# A nanobody against a bacterial RNA-binding protein

This site asks a binder to handle two kinds of chemistry at once. Short strands present nonpolar side chains, while the loops beside them carry positive charges and exposed backbone, so the partner has to bury a greasy surface without stranding the polar groups around it. The target is an RNA-binding protein from Alphaproteobacteria, or possibly one domain of it, and the binder is a nanobody of 121 residues.

Target sequence: MRLDNWLTRARFCKTRQQAHKIITGPGFRLNGRKIDKVHARVAEGDVLVMFHLGALAEIHVTTLPLRRGNADEARSCYIRKAV

Starting nanobody: QVQLQESGGGLVQAGGSLRLSCAASGTTGSIDMAGWYRQAPGKEREFVAAITSDGEALYADSVKGRFTISRDNAKNTVYLQMNSLKPEDTAVYYCAVFLNVPGLKGLATYWGQGTQVTVSS

A model of the two together, with the target as the first chain:
Amino acid sequence: MRLDNWLTRARFCKTRQQAHKIITGPGFRLNGRKIDKVHARVAEGDVLVMFHLGALAEIHVTTLPLRRGNADEARSCYIRKAV
Amino acid sequence: QVQLQESGGGLVQAGGSLRLSCAASGTTGSIDMAGWYRQAPGKEREFVAAITSDGEALYADSVKGRFTISRDNAKNTVYLQMNSLKPEDTAVYYCAVFLNVPGLKGLATYWGQGTQVTVSS
Repeated sequence: MRLDNWLTRARFCKTRQQAHKIITGPGFRLNGRKIDKVHARVAEGDVLVMFHLGALAEIHVTTLPLRRGNADEARSCYIRKAV
Repeated sequence: QVQLQESGGGLVQAGGSLRLSCAASGTTGSIDMAGWYRQAPGKEREFVAAITSDGEALYADSVKGRFTISRDNAKNTVYLQMNSLKPEDTAVYYCAVFLNVPGLKGLATYWGQGTQVTVSS
């Protein structure tokens, strides 16, 4: 699944442009790697590191949603571990 | 086994400045990110600032514009310049380093022992 679609469906942002800013932002990692390209893909079991809710956090991807659901459905797509 | 040693804490009047240092030793390689957290009495530990290996910095909103994080890769040392200090900045400040570990998808995090910063009004 495209990472930018996952970020929007999981409610980290509202638009693909905002998702691209997250992906290129300081400290963003996919499975420990800094990403050069905003069209990267994500799978179940992948780990994102990002600045989220005022802190560095690990986002453990558990589900690839087919749509942008409500806030509860979005939170069910990942496990967040604040640093 | 990474060892972290903080220094530079102390007592300072409001509006004053302090510079914290964190020296890392025992590391096997490159530190991906390093940062500072703080904990005031009766509160949970909170993020203050972080810096990536390529020099990009992140700040908590409460310190943005007053604090500056930097690193010296040759010395394996991370600094926090704290200006315009307020009583609300009073806390134990902890250094953290985040290593890339082959085969680990998340962060390998190591913490220092902490250094006290007290800002009097």

Every structure and binding outcome here is computed, and none has been measured. Numbering runs sequentially along each chain, without an antibody numbering scheme. Each candidate makes one replacement in the running best nanobody and is compared with it.

## Gly106Ser

The binder's Gly106, in CDR3, only grazes the target's Val47 and Glu58. With serine here, predicted affinity is higher, and this candidate becomes the running best.

Ser106 adds just a faint contact with the target's His60. Elsewhere, the binder's Phe47 and Leu58 settle against the target's Leu56, while the binder's Leu107 loses a backbone hydrogen bond to target Glu58. Serine is less flexible than glycine, so the benefit may come from how the loop seats the nanobody.

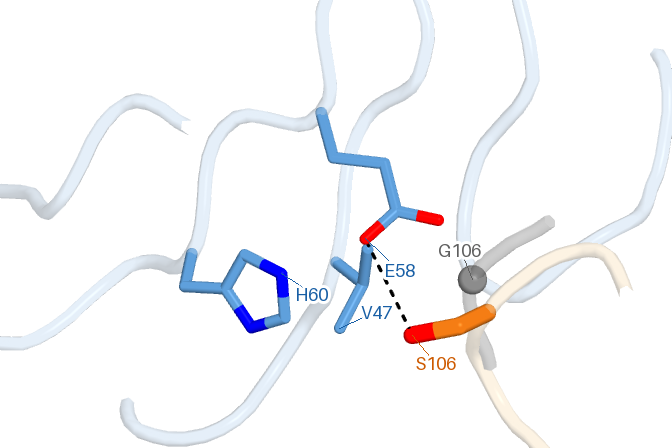
Gly106Ser, with the old residue in gray, the new one in orange and the target's Val47, Glu58 and His60 in blue. Dashes in these pictures mark polar contacts in a single prediction; only those that persist from model to model count as bonds in the text.

## Met33Ile

In CDR1, the binder's Met33 rests against the target's Leu56. Isoleucine gives a lower predicted affinity.

Ile33 keeps that contact, so the contacts alone do not explain the loss. A side chain that branches near the backbone may fit less comfortably than flexible methionine.

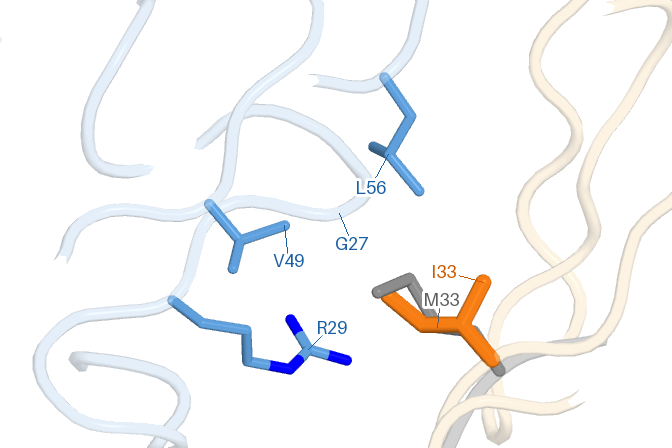
Met33Ile beside the target's Gly27, Arg29, Val49 and Leu56.

## Glu56Arg

The binder's Glu56, in CDR2, lies against the target's Pro26 and forms a salt bridge with its Lys34. Reversing the charge leaves predicted affinity essentially unchanged, and glutamate stays.

Arg56 keeps the Pro26 contact and hydrogen-bonds to the backbone of target Thr24. The binder gains packing around the target's Pro26 and Gly27 but loses two polar contacts from CDR3. These changes may roughly cancel.

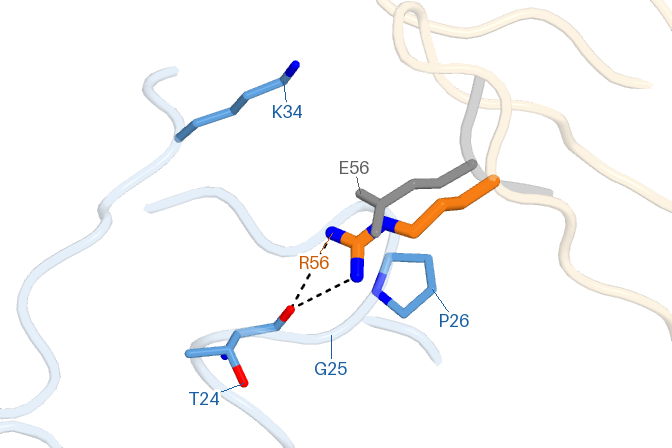
Glu56Arg with the target's Thr24, Gly25, Pro26 and Lys34.

## Leu107Ser

Leu107, in the binder's CDR3, covers the target's Val49. Predicted affinity is much lower with serine.

Ser107 leaves Val49 and merely brushes target Glu58, and the binder's Asn100 loses its hydrogen bond to the backbone of target Gly32. A small polar side chain probably cannot shield this hydrophobic spot.

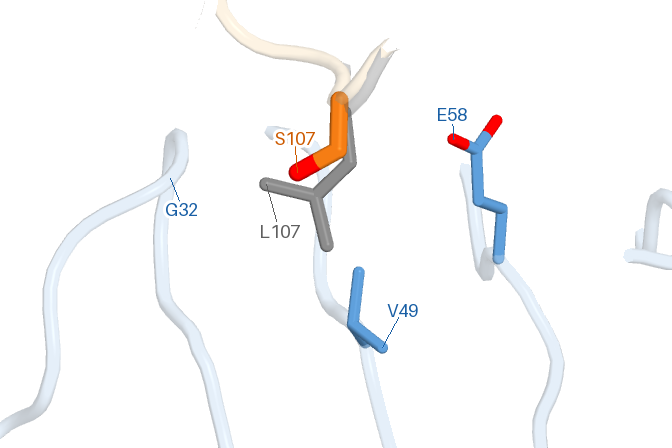
Leu107Ser near the target's Gly32, Val49 and Glu58.

## Asp54Glu

The binder's Asp54, in CDR2, makes a salt bridge with the target's Lys34. Lengthening it by one methylene makes predicted affinity higher, so the running best now carries Gly106Ser + Asp54Glu.

Glu54 pairs with the target's Arg29 while lying against Lys34, and the binder's Leu107 regains its backbone hydrogen bond to target Glu58. The extra reach seems to let one acidic side chain engage both basic residues.

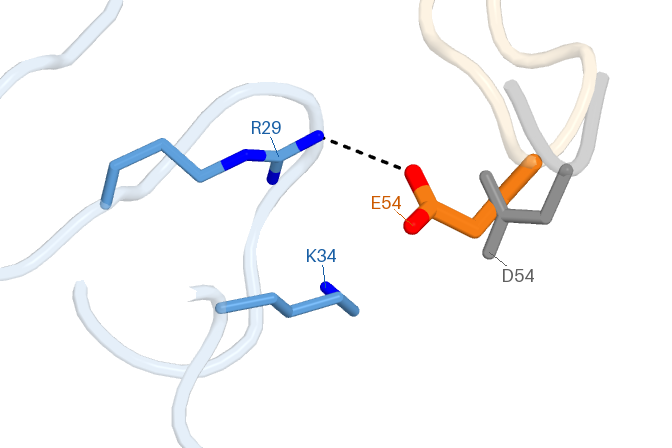
Asp54Glu with the target's Arg29 and Lys34.

## Glu56Arg alongside Glu54

In the new running best, the binder's Glu56 touches the target's Pro26 but no longer pairs with Lys34. This time arginine yields a lower predicted affinity.

Arg56 again contacts Pro26 and the Thr24 backbone on the target. However, the earlier packing gains do not appear, and the binder's Asn100 and Leu107 each lose a contact. That may tip the balance, and it shows that a replacement's predicted effect can depend on its background.

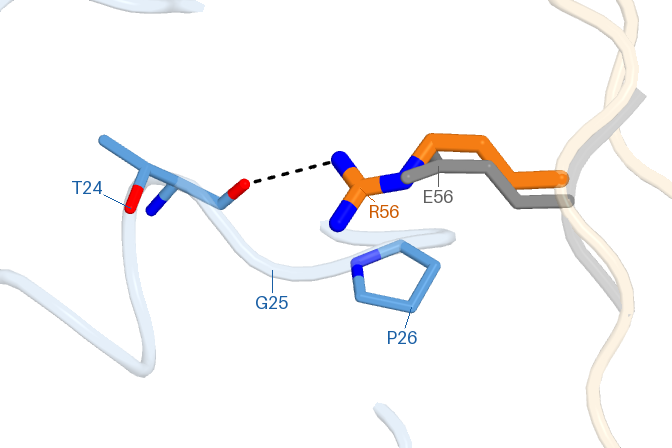
Glu56Arg in the Glu54 background, with the target's Thr24, Gly25 and Pro26.

## Phe98Leu

The binder's Phe98, in CDR3, leans on Val83 at the target's C terminus. Leucine makes no real difference to predicted affinity and is not kept.

Leu98 still reaches Val83. The binder's Met33 gains contacts with target Gly27 and Arg29, while the binder's Asn100 and Leu107 lose one each. An aromatic ring appears unnecessary here.

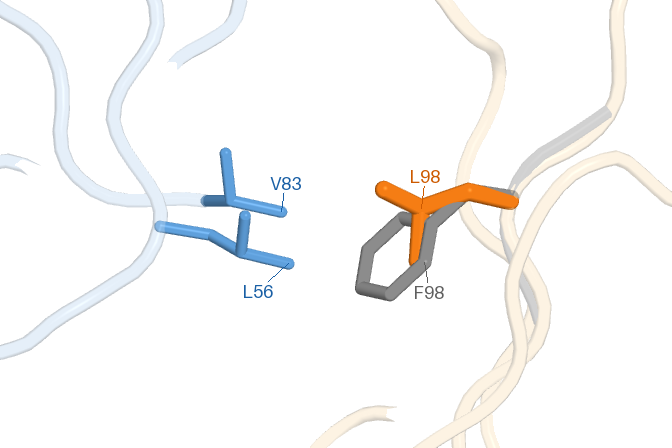
Phe98Leu near the target's Leu56 and Val83.

## Tyr59Asp

Tyr59, in the binder's CDR2, has only a glancing contact with the target's Phe51. Predicted affinity holds steady with aspartate, and tyrosine is retained.

Asp59 is just as peripheral, which probably explains why such a different side chain matters so little.

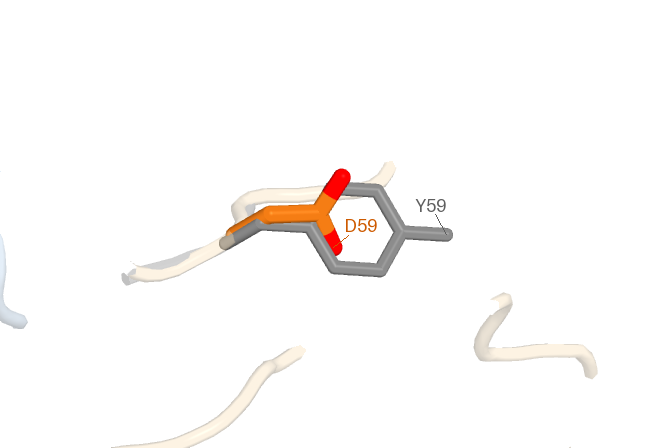
Tyr59Asp, with no target residue near enough to be drawn.

## Met33Glu

Here the binder's Met33, which sits against the target's Leu56, becomes acidic. The result is a far lower predicted affinity.

The complex has no reliable modelled arrangement, so new contacts cannot be assigned. Burying a carboxylate beside leucine is a plausible cause. Taken with isoleucine, this suggests that both nonpolar character and shape matter.

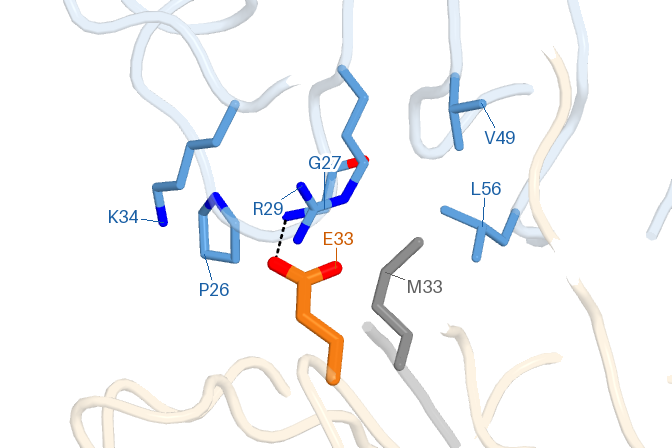
Met33Glu among the target's Pro26, Gly27, Arg29, Lys34, Val49 and Leu56.

## Leu107Pro

The binder's Leu107 now both covers the target's Val49 and makes a backbone hydrogen bond to its Glu58. With proline, predicted affinity is about the same, and leucine stays.

Pro107 packs against both residues, although the hydrogen bond is gone, as is one between the binder's Lys105 and target Gly32. Set beside serine, this suggests that nonpolar cover for Val49 is the main requirement.

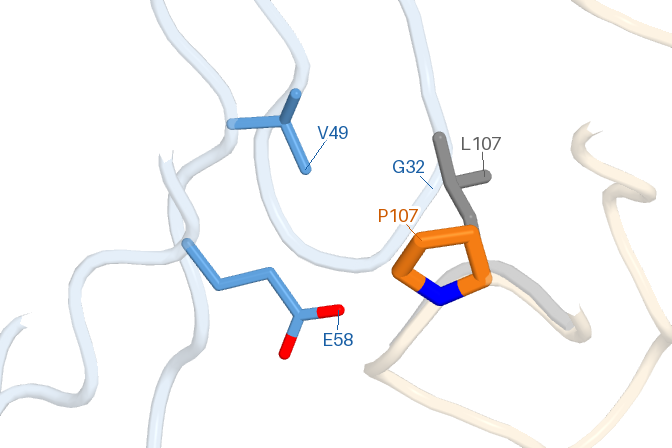
Leu107Pro with the target's Gly32, Val49 and Glu58.

## Asp32Lys

The binder's Asp32, in CDR1, forms a salt bridge with the target's Arg29. Lysine sends predicted affinity sharply lower.

Lys32 still lies against Arg29, but two positive charges now meet, and repulsion is the likely cost. The binder's Lys105 also loses its backbone bond to target Gly32. A restored salt bridge from binder Glu56 to target Lys34 does not compensate.

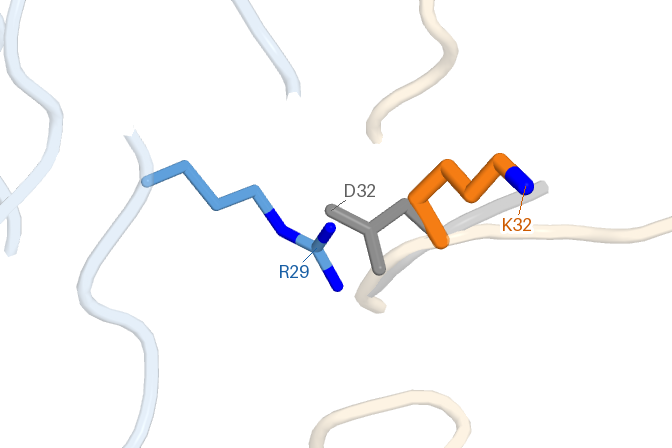
Asp32Lys beside the target's Arg29.

## Asp32Asn

The same binder aspartate, paired with the target's Arg29, now becomes a neutral amide. Predicted affinity is little changed, so Asp32 remains.

Asn32 packs against Arg29 and hydrogen-bonds both to it and to the backbone of target Gly32, while three CDR3 contacts disappear. A hydrogen-bonding partner for the arginine apparently suffices, even without a negative charge.

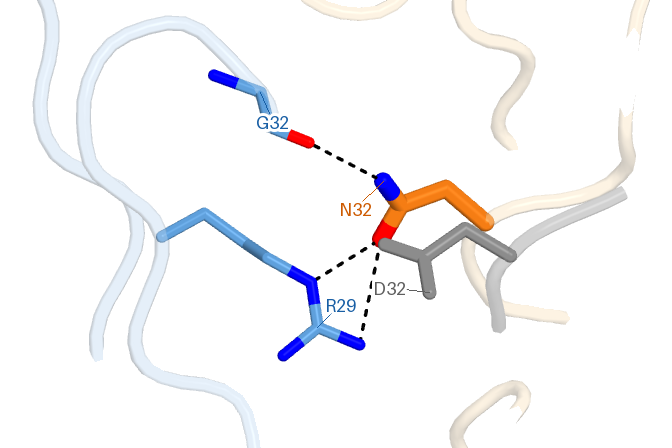
Asp32Asn with the target's Arg29 and Gly32.

## Leu104Ser

Leu104, in the binder's CDR3, hardly reaches the target's Asn31. The serine candidate is level with the running best in predicted affinity and is not adopted.

Ser104 is equally marginal, though the binder's Asn100 and Leu107 lose contacts with target Gly32 and Val49. Leucine probably buries little at this position. The lost Val49 contact also cautions against reading too much into one modelled interaction.

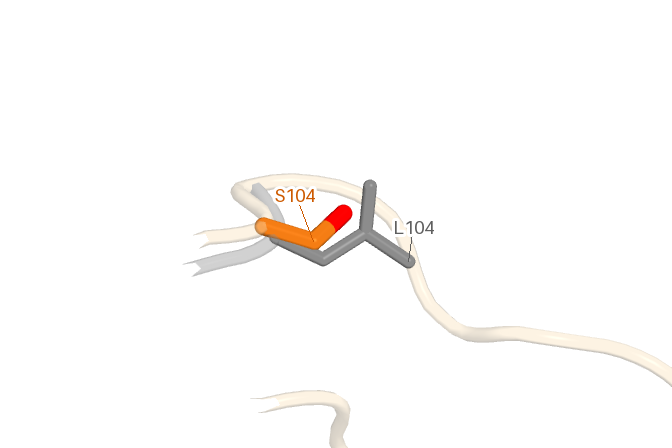
Leu104Ser, with no target residue within drawing distance.

## Asn100Thr

In CDR3, the binder's Asn100 sits against the target's Gly32 and hydrogen-bonds to its backbone. Threonine leaves predicted affinity roughly where it is and is not carried forward.

Thr100 only skims Gly32, and the binder's Leu107 loses its backbone bond to target Glu58. These hydrogen bonds seem to add little, perhaps because water can replace them.

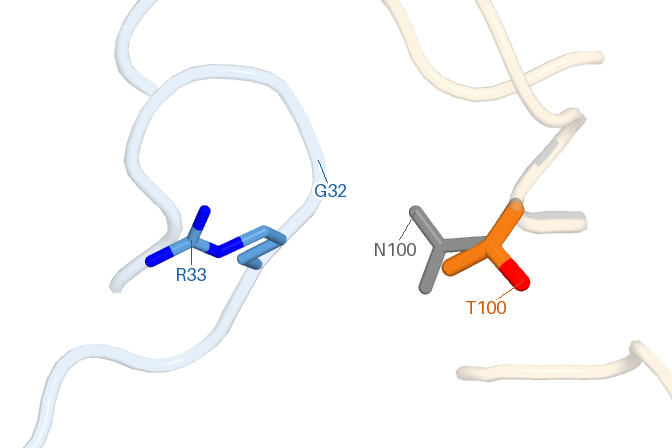
Asn100Thr near the target's Gly32 and Arg33.

## Phe98Val

The binder's Phe98, resting on the target's Val83, is shortened to valine. Predicted affinity is lower by a wide margin.

Val98 makes no lasting contact with the target. The binder's Phe47 also leaves target Leu56, and its Asn100 leaves target Gly32. Since leucine is tolerated, valine is probably too short to span the gap.

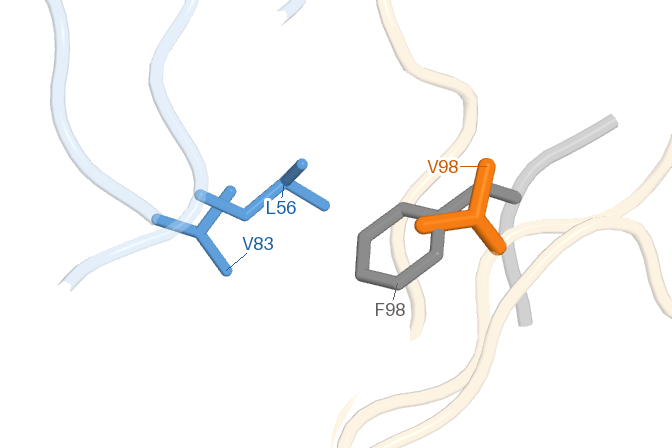
Phe98Val with the target's Leu56 and Val83.

## Lys105Arg

The binder's Lys105, in CDR3, packs against the target's Asn31 and Val47, hydrogen-bonds to the backbones of Gly32 and Gly45, and forms a salt bridge with Asp46. Arginine gives a comparable predicted affinity, and lysine is kept.

Arg105 preserves all of this and adds packing against Gly45, while the binder's Asn100 loses its packing against target Gly32. Either long, positive side chain seems able to do the job.

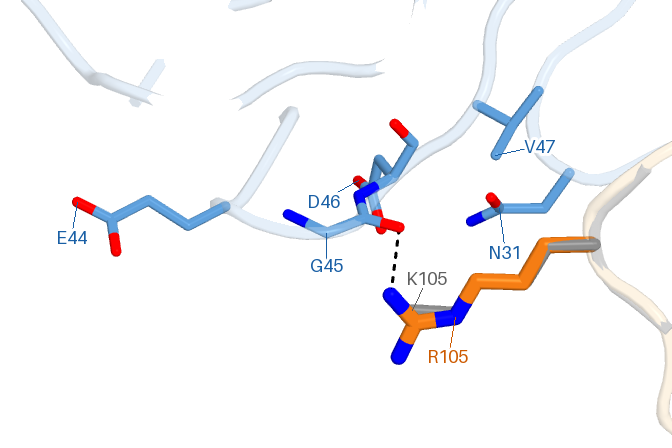
Lys105Arg among the target's Asn31, Glu44, Gly45, Asp46 and Val47.

## Lys105His

Histidine now takes the place of the binder's Lys105, with its network spanning the target's Asn31, Gly32, Gly45, Asp46 and Val47. Predicted affinity comes out lower.

His105 keeps the packing and the Gly45 bond and adds a hydrogen bond to Asn31, but loses the Asp46 salt bridge and the Gly32 backbone bond. Being shorter and mostly neutral, it probably cannot hold the whole network.

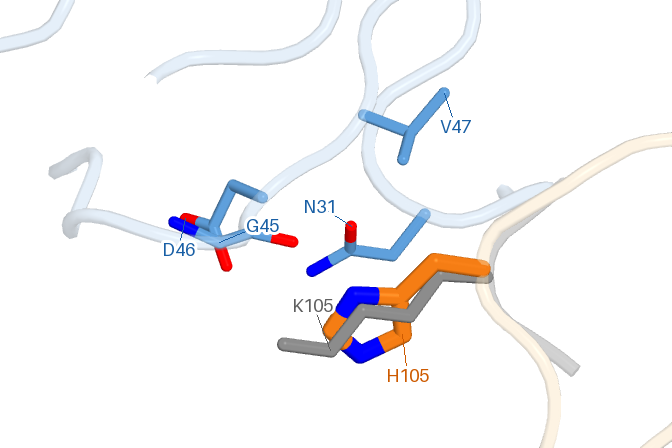
Lys105His with the target's Asn31, Gly45, Asp46 and Val47.

## Glu56Trp

The binder's Glu56, whose only contact is the target's Pro26, is exchanged for a large aromatic residue. This candidate has a much lower predicted affinity.

Trp56 still touches Pro26, and the contacts do not account for the drop. Rigid bulk, or the loss of negative charge near a basic loop, may contribute, though arginine's milder effects argue against charge alone.

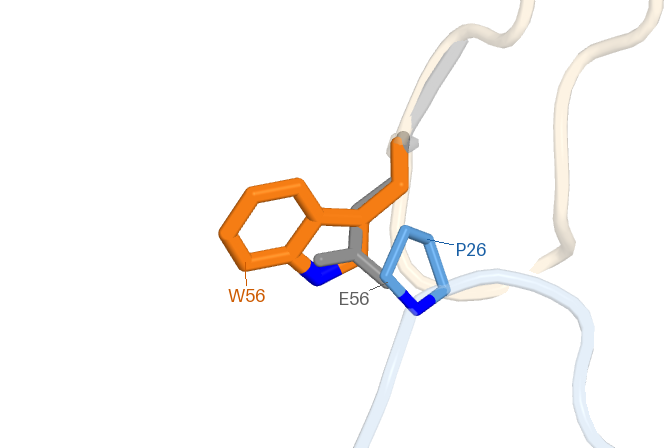
Glu56Trp beside the target's Pro26.

## Leu58Tyr

The binder's Leu58, in CDR2, nestles among the target's Pro26, Phe51 and Leu56. With tyrosine, predicted affinity is lower.

Tyr58 retains only Phe51. The binder's Ala50 gains a contact with that residue, but its Phe47 loses target Leu56. The larger, flat ring probably fits this hydrophobic cluster less closely.

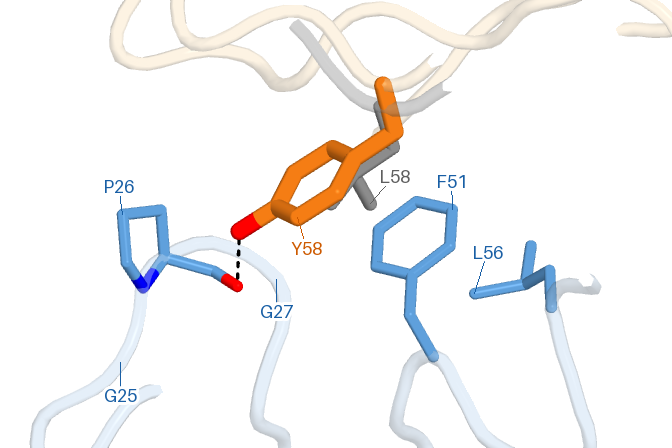
Leu58Tyr near the target's Gly25, Pro26, Gly27, Phe51 and Leu56.

## What this target wants

The best design overall is Gly106Ser + Asp54Glu, with a confidently modelled interface and a higher predicted affinity than the starting nanobody.

Final nanobody: QVQLQESGGGLVQAGGSLRLSCAASGTTGSIDMAGWYRQAPGKEREFVAAITSEGEALYADSVKGRFTISRDNAKNTVYLQMNSLKPEDTAVYYCAVFLNVPGLKSLATYWGQGTQVTVSS

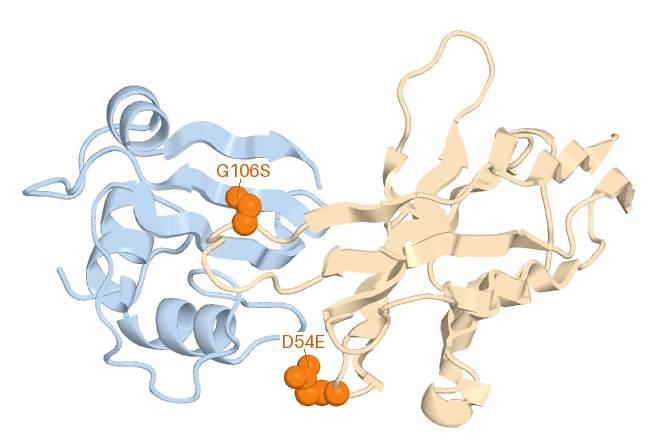
The whole final complex, with the target pale blue, the binder pale orange and the side chains of Gly106Ser + Asp54Glu as orange spheres.

The predictions favor closely fitted nonpolar side chains over the target's hydrophobic surface. On the binder, that means methionine at 33 against target Leu56, and leucine at 58 among target Pro26, Phe51 and Leu56. Position 98 needs the reach of phenylalanine or leucine to meet target Val83, and 107 needs leucine or proline over target Val49. The binder's Tyr37, Phe47 and Ala50 also contact this surface but remain untested.

Around it, the predictions favor binder Glu54 and either aspartate or asparagine at 32, both facing the target's Arg29, and lysine or arginine at 105 for the target's Asp46. Serine is preferred to glycine at 106, and glutamate is the safest residue tried at 56. Binder positions 59, 100 and 104 tolerate the replacements tested.

The largest predicted losses, and so the main things to avoid in the binder, come from lysine at 32, glutamate at 33, tryptophan at 56, valine at 98 and serine at 107. Isoleucine at 33, tyrosine at 58 and histidine at 105 are also disfavored, as is arginine at 56 once Glu54 is in place.